A histidine marks the site of interest on this target, a histidine phosphatase family protein from Actinomycetota. Enzymes of this family use a conserved histidine, flanked by positively charged side chains, to accept a phosphate from their substrate. All structures and binding effects below come from computation, and none is an experimental finding.

The target sequence is: MTLYLVRHGSAGARDDSDPHDDDRPLDPIGHQQAERIRDWLVHESPVVVRSSPYRRCVQTVDPLAAALGLDVVVDERLAEGTPIEESWALVEELVTTTAVLCSHGDVIPELVSRAQRRGMVVPGKSGCSKGSVWALRHWDDRTFATGLYTPVRV

The starting design, an 82-residue minibinder, is: SEEEEDRELIEELKRYLEDVPEDDDDYELMRYLAAQIGRLVERRGESVFDRFTPQQRKMAERYYEFYKSMSPEEKERFRRDR

Modelled complex:
């Protein structure tokens, strides 16, 4: 069972004057990243695809969900700014499945950091680039045994 | 202990600082990293930057400047102490 943490793809710059940042869509590079993520993760046979309610996050995992015949399930615990206890609770709900969670550059590093502090080994690089994927494997009641970071560059 | 936790945080930060884009144009990752670096500097002083390579240090110092511009509410959001 593997948990995949996906940061949304490229979506251009944040406009601080726009009160609807949650509607900011993927740009063309972000859409290419979503297709690469689909092409990779469809072969891992996830049974759950959940996403932050932010449009750019939903768009990032839409191609994957469609290829799997699954719905993208929106989960507020993946939204930008979510406290670690809420997002970690979601992780704990899904550790018995192969699942994909699409979220943000503030949420994903906090999750990975908690897993590492509890003993998760990261043999490769760390990061949180747009379109990147963390694969967390082998849950042991408190944390995952290993985490692998893969950037998705186009 | 606080010393052990700070050592672990420094190693975590070094891994991120090796491959962080200079322009995180939606600030999601920058805010997270800036908060962690800023708190570390507040606890240990700017000598903590000596723990980074020259390239990592450039990025860490930019994040520290960003941290200093953050509101108290933003700084509190990423409290790491657990």
């Amino acid at each position: 069972m593997t948990l995949y943490l996906v940061r949304h793809g490229s979506a251009g710059a944040r406009d601080d004057s726009d009160p609807h940042d949650d509607d900011r869509p993927l740009d063309p590079i972000g859409h290419q990243q979503a297709e690469r993520i689909r092409d990779w993760l469809v072969h891992e046979s996830p049974v759950v695809v959940r996403s932050s309610p932010y449009r750019r996050c939903v768009q990032t995992v839409d191609p994957l969900a469609a290829a799997l015949g699954l719905d993208v399930v929106v989960d507020e615990r993946l939204a930008e700014g979510t406290p670690i206890e809420e997002s970690w609770a979601l992780v704990e709900e899904l550790v018995t499945t192969t699942a994909v969670l699409c979220s943000h550059g503030d949420v994903i590093p906090e999750l990975v950091s908690r897993a590492q502090r509890r003993g998760m080994v990261v043999p490769g690089k760390s990061g949180c680039s747009k379109g990147s994927v963390w694969a967390l494997r082998h849950w042991d009641d408190r944390t995952f045994a290993t985490g692998l970071y893969t950037p998705v560059r186009v | 202990s606080e010393e052990e936790e700070d050592r672990e945080l420094i190693e975590e930060l070094k891994r991120y600082l090796e491959d962080v884009p200079e322009d995180d144009d939606d600030y999601e990752l920058m805010r997270y990293l800036a908060a962690q670096i800023g708190r570390l500097v507040e606890r240990r002083g700017e000598s903590v930057f000596d723990r980074f390579t020259p390239q990592q240090r450039k990025m860490a110092e930019r994040y520290y400047e960003f941290y200093k511009s953050m509101s108290p509410e933003e700084k509190e959001r990423f409290r790491r102490d657990r």

The histidine is the target's His8, with Arg7 beside it. Every change is made in the binder, and each mutant is compared with the parent, meaning the best design so far.

## Mutant 1: Y16L/R31P

As a variant of the parent, Y16L/R31P is predicted to be a much weaker binder. In the parent, Tyr16 on the first helix rests against the target's Pro109 and Gly127, while Arg31 on the second helix only grazes the target's Glu80. The mutant has no reliable modelled placement on the target. Leucine lacks the broad aromatic face and proline disturbs helices, so either could be responsible.

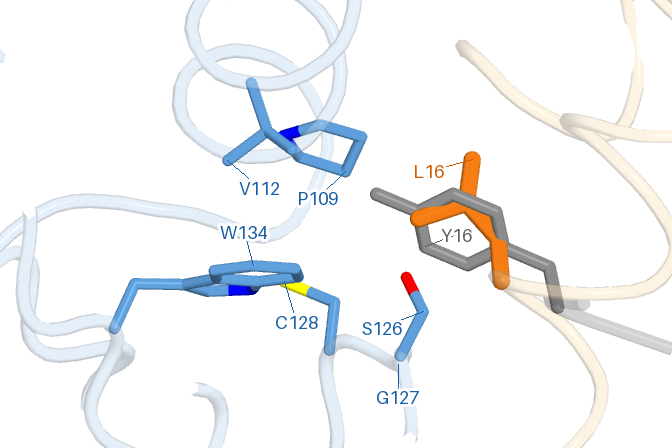
Y16L near the target's Pro109 and Gly127, with the old side chain in gray, the new one in orange and target residues in blue. Dashes in these pictures mark polar contacts in a single prediction; the text goes by what most predictions agree on, which may be fewer bonds.

## Mutant 2: F78P

If F78P is made, the binder is expected to bind far worse. Phe78, in a loop near the binder's C-terminus, lies against the target's Asp106 and Glu110. This change alone leaves the docking uncertain. Proline both removes the aromatic ring and restricts the backbone, which probably keeps the loop from covering that surface.

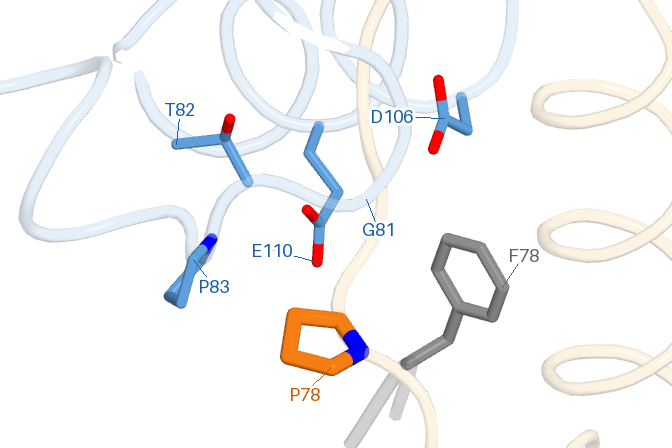
F78P, overlaid on the parent's pose, with the target's Asp106 and Glu110.

## Mutant 3: Y16Q/Y32K

For this binder, Y16Q/Y32K greatly hinders predicted binding. The parent's Tyr16 and Tyr32 reach the target's Pro109 from different helices, and Tyr32 also touches the target's Glu110. Aromatic rings sit well against proline, and flexible polar chains are likely poor substitutes. No dependable complex emerges, although the two changes cannot be weighed separately.

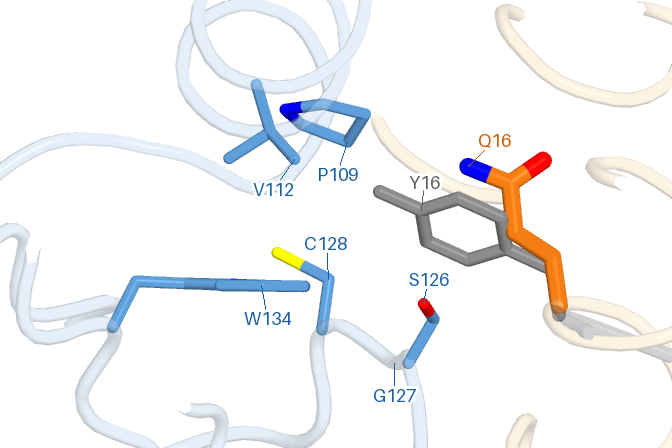
Y16Q, overlaid on the parent's pose, with the target's Pro109 and Gly127.

## Mutant 4: E28R/R77H

Predicted affinity following E28R/R77H turns out far lower, with no settled binding position. The parent's Glu28, on the second helix, forms salt bridges with the target's Arg7 and Arg56 and hydrogen bonds to its His8, His104 and Gly105 backbone. Its carboxylate thus sits much as a phosphate might, and an arginine here would plausibly be repelled. Histidine at binder loop position 77 may also cost the salt bridge from Arg77 to the target's Asp106.

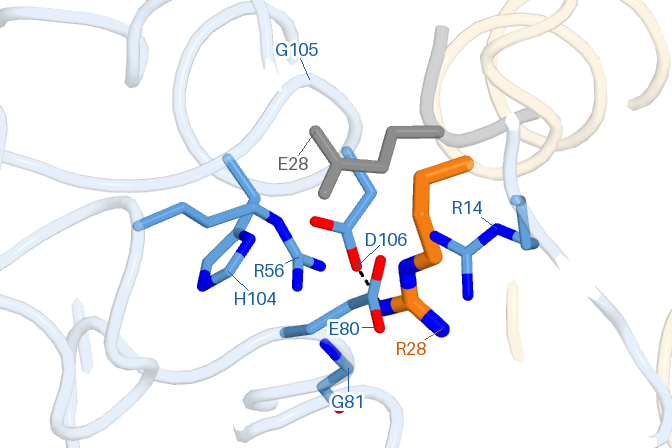
E28R among the target's Arg56, Glu80, His104 and Gly105.

## Mutant 5: E12K/D25N

E12K/D25N is predicted to be a weaker binder than the parent. On the first helix, Lys12 keeps the hydrogen bond Glu12 makes to the target's Ser113, but loses the snug fit against it. The binder's loop residue Asp25 contacts the target's Ala13, bonds backbone to backbone with its Arg14 and pairs with its Lys130, whereas neutral Asn25 merely brushes that arginine.

Elsewhere, the binder's Tyr27 gains contact with the target's Arg14, while the binder's Arg15 lets go of the target's Val122 and Gly124. Both changes remove negative charge, which may suit this largely basic site poorly.

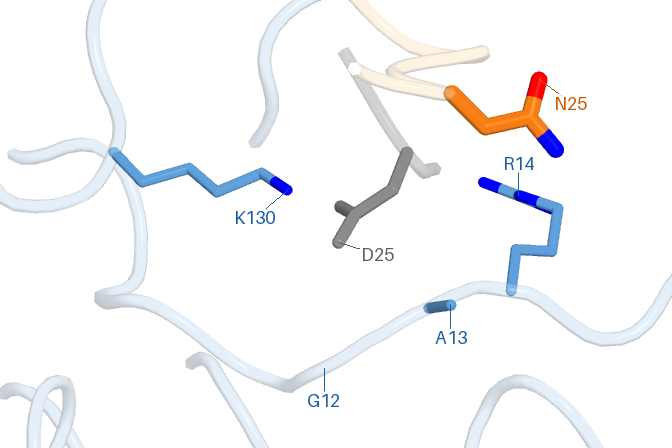
D25N beside the target's Ala13, Arg14 and Lys130.

## Mutant 6: E8P

With E8P, the binder is expected to bind the target far worse. The parent's Glu8 hardly reaches the target's Arg117, so lost contacts do little to explain why the mutant cannot be placed with confidence. More likely, proline, which has no backbone NH to donate, distorts the first helix that carries the binder's Glu12, Arg15 and Tyr16.

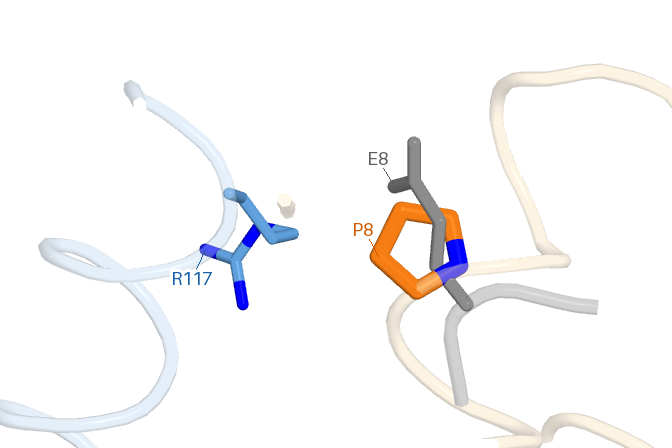
E8P near the target's Arg117.

## Mutant 7: Y16H/E28L

In the model, Y16H/E28L severely hinders binding, and the docking is unresolved. Histidine keeps a ring at binder position 16, but offers a smaller, more polar one to the target's Pro109. Leucine roughly matches the size of the binder's Glu28, yet its side chain can neither pair with the target's Arg7 nor accept hydrogen bonds from the histidines. Either loss might suffice.

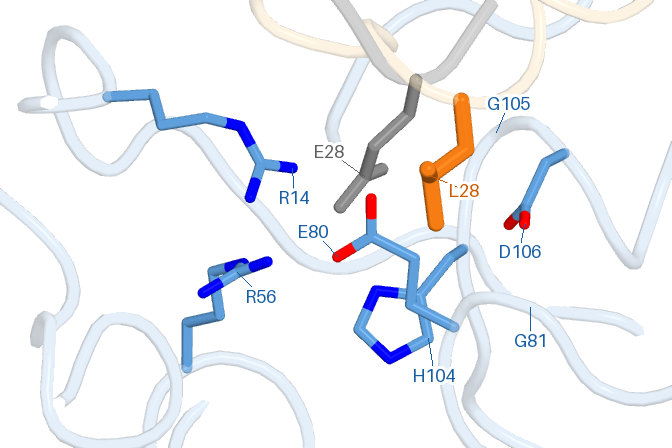
E28L, overlaid on the parent's pose, with the target's Arg56, His104 and Gly105.

## Mutant 8: R15I/D26Q

Computed affinity following R15I/D26Q turns out much lower. The parent's Arg15 hydrogen bonds to the target's Ser126 and to the backbone of its Val122 and Gly124, which an isoleucine side chain cannot do. The binder's loop residue Asp26 pairs with the target's Arg7 and Lys130, and glutamine lacks the necessary charge. Together, these losses may explain why no convincing complex forms.

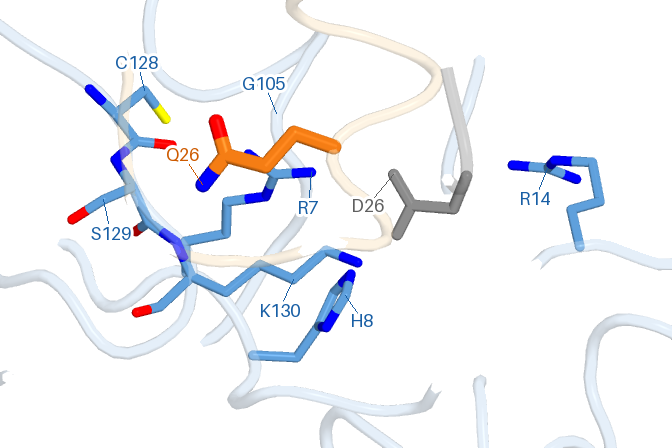
D26Q, overlaid on the parent's pose, with the target's Arg7, Arg14 and Lys130.

## Mutant 9: D25I/F78N

As a variant of the parent, D25I/F78N is a far weaker binder in the prediction, with no trustworthy placement. Isoleucine at binder position 25 cannot form the salt bridge to the target's Lys130, and asparagine at 78 offers little surface to the target's Asp106 and Glu110. Since F78P alone is so costly, the second change is a suspect, but both may contribute.

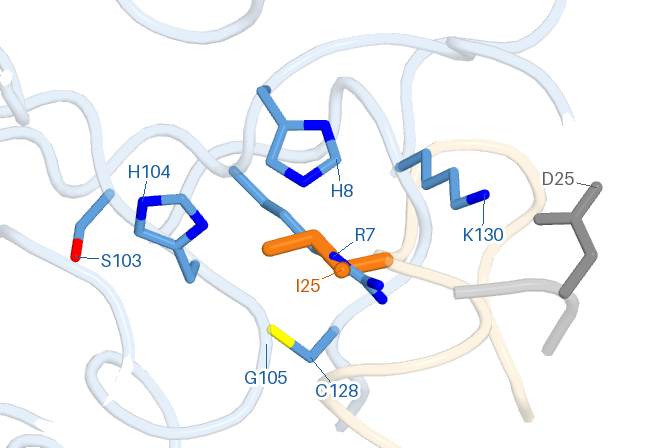
D25I, overlaid on the parent's pose, with the target's Arg7, His8 and Lys130.

## Mutant 10: E12Y/Y32R/F78H

If E12Y/Y32R/F78H is made, the binder is predicted to bind far worse. All three parent residues meet one target helix: Glu12 at the target's Ser113, Tyr32 at its Pro109 and Glu110, and Phe78 at its Asp106 and Glu110. Arginine and histidine might seem good partners for those acids, yet the complex is poorly defined. Shape may matter more than charge here, though no single change is isolated.

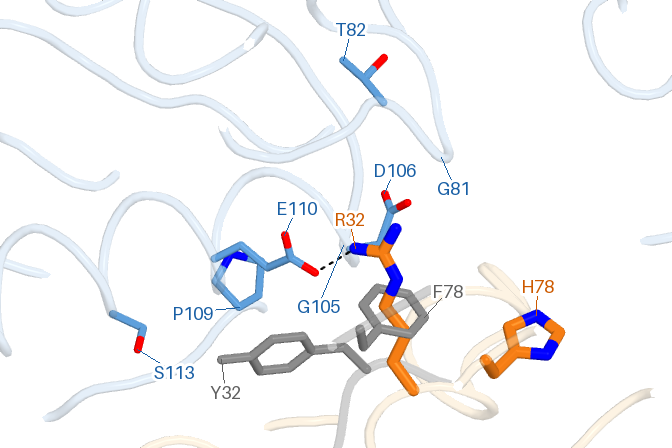
Y32R and F78H with the target's Asp106, Pro109, Glu110 and Ser113.

## Mutant 11: Y16L/Y32Q

For this binder, Y16L/Y32Q strongly hinders modelled binding and leaves its position in doubt. As in mutant 3, both binder tyrosines lose their hold on the target's Pro109. A hydrophobic leucine at 16 does not rescue the pair, which suggests that at least one flat ring is needed.

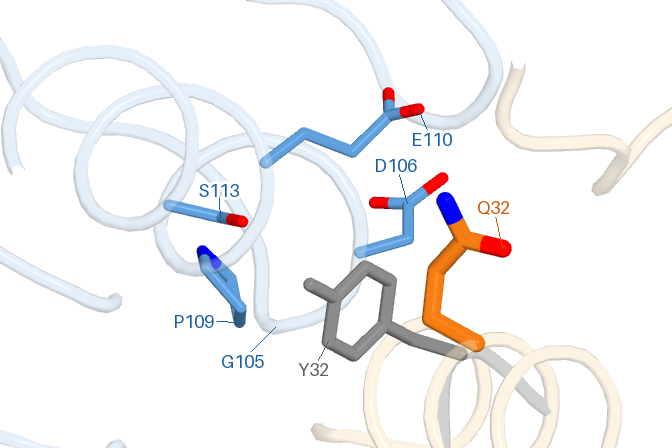
Y32Q, overlaid on the parent's pose, with the target's Pro109 and Glu110.

## Mutant 12: E74Q

Predicted affinity following E74Q turns out higher. Position 74 lies on the binder's fifth helix, and neither glutamate nor glutamine makes lasting contact with the target, so the contacts do not explain the gain. Removing a charge might influence the nearby C-terminal loop, but that is conjecture. This mutant becomes the parent.

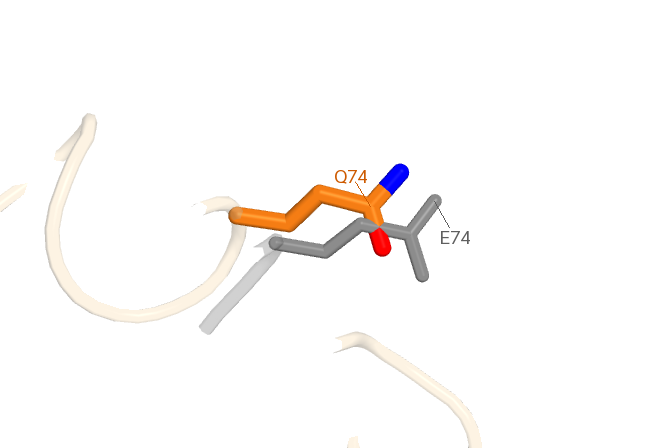
E74Q, with no target residue close enough to be drawn.

## Mutant 13: D81T

D81T is predicted to be about as effective a binder as the new parent. Asp81, in the binder's C-terminal loop, forms salt bridges with the target's Arg114 and Arg117 but also sits near the target's acidic Glu85. Thr81 hydrogen bonds to that Arg114 and retains the backbone bond to Arg117. Lost attraction and relieved repulsion may roughly cancel. The parent keeps Asp81.

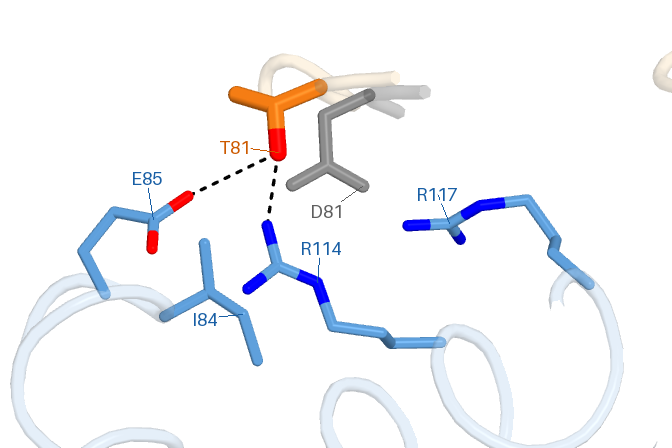
D81T near the target's Glu85, Arg114 and Arg117.

## Mutant 14: R77E/F78Y

With R77E/F78Y, the binder is expected to bind much worse. In the current parent, Arg77 hydrogen bonds to the backbone of the target's Gly81 and Thr82 and pairs with the target's Glu110. Glu77 only skims that glycine, and Tyr78 loses the contact Phe78 makes with the target's Asp106. A negative charge and an added hydroxyl may both sit badly on this acidic patch.

Farther away, the binder's Asp24 loses its salt bridge to the target's Arg7, and its Asp25 and Asp26 lose backbone bonds to the target's Arg14. New contacts, including the binder's Arg31 with the target's Asp106, apparently do not compensate.

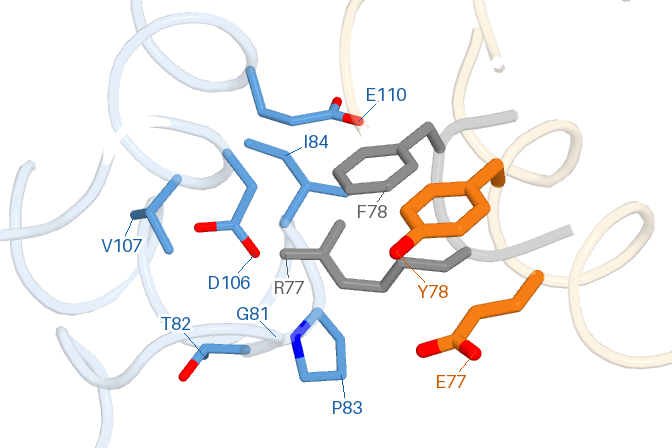
R77E and F78Y with the target's Gly81, Thr82, Asp106 and Glu110.

## Mutant 15: R15K/Q36L

For this binder, R15K/Q36L helps predicted binding. Like arginine, the binder's Lys15 donates hydrogen bonds to the backbone of the target's Val122 and Gly124, but it now leans on the target's Ser126 instead of bonding to it. Binder position 36, on the second helix, has no persistent target contact as glutamine or leucine.

The binder's Tyr32 gains a hydrogen bond to the target's Pro109 backbone, while its Arg77 loses the polar contacts just described. Leucine might steady the helices, but neither change can be credited alone. Both pass into the parent.

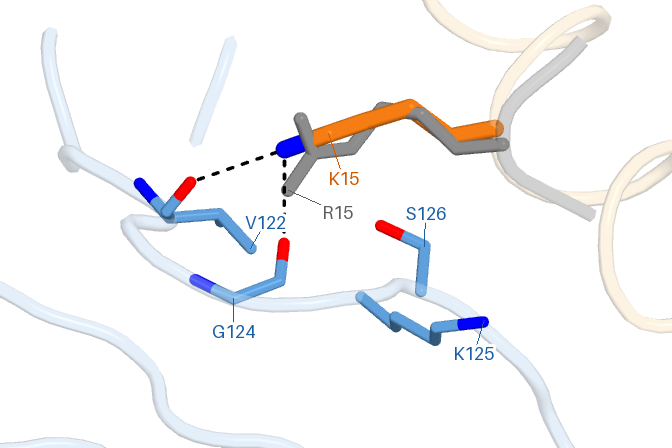
R15K beside the target's Val122, Gly124 and Ser126.

## Mutant 16: P21E/Y27R/E28D

Computed affinity following P21E/Y27R/E28D turns out higher. The binder's loop residue Pro21 has no stable target contact, whereas Glu21 pairs with the target's Arg153. On the second helix, Tyr27 only skirts the target's Arg14; Arg27 lies against it despite their like charges and forms a salt bridge with the target's Asp16.

The binder's shorter Asp28 keeps the links to the target's Arg7 and Gly105 backbone, but gives up those to Arg56 and His8 and comes close to the acidic Asp106. The binder's Glu12 moves from the target's Ser113 to its Gln116 and Ser126, and the binder's Lys15 releases the target's Val122. The new charge pairs plausibly outweigh the losses, though their shares are unknown. All three changes are kept.

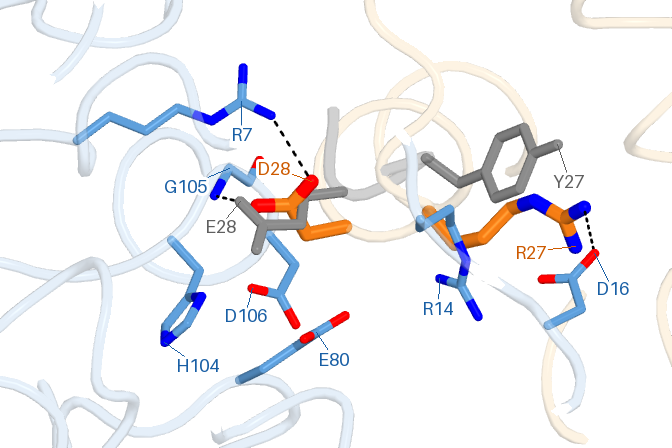
E28D and Y27R with the target's Arg7, Arg14, Asp16, His104 and Asp106.

## The resulting design

Mutant 16 is the best design overall, carrying R15K/P21E/Y27R/E28D/Q36L/E74Q. It is predicted to bind far better than the starting design, with a confidently modelled interface.

Its sequence is: SEEEEDRELIEELKKYLEDVEEDDDDRDLMRYLAALIGRLVERRGESVFDRFTPQQRKMAERYYEFYKSMSPEQKERFRRDR

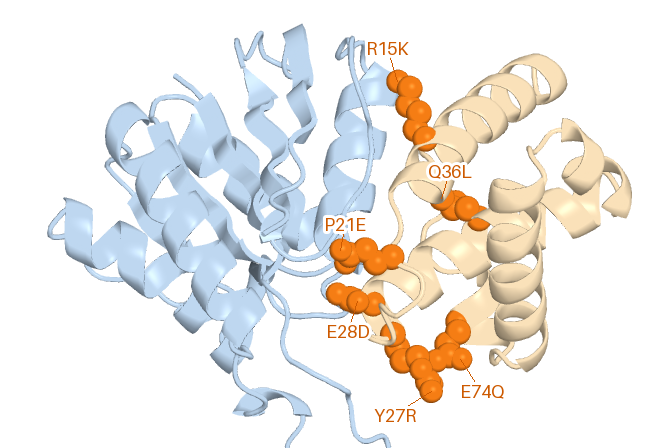
The whole final complex, with the target in pale blue, the binder in pale orange and side chains that differ from the start as orange spheres.

## What the target asks of a binder

The predictions favor acidic side chains facing the target's basic pocket. In the best design, Asp24, Asp26 and Asp28 engage the target's Arg7, Arg24 and Lys130 between them, and either aspartate or glutamate serves at binder position 28. At the edges, the binder's Asp19 and Glu21 pair with the target's Arg153, and its Arg27 with the target's Asp16.

They also favor aromatic rings beside the pocket: the binder's Tyr16 and Tyr32 around the target's Pro109, and its Phe78 against the target's Asp106 and Glu110. Binder position 15 appears to need a long hydrogen bond donor, lysine or arginine, to reach the target's Gly124 backbone, while position 81 tolerates threonine.

The models argue against proline in the contacting helices or at binder position 78, against removing the acids facing the pocket, and against replacing the three aromatics. Most of these preferences are inferred from combined changes, so they are firmer for each patch than for any one residue.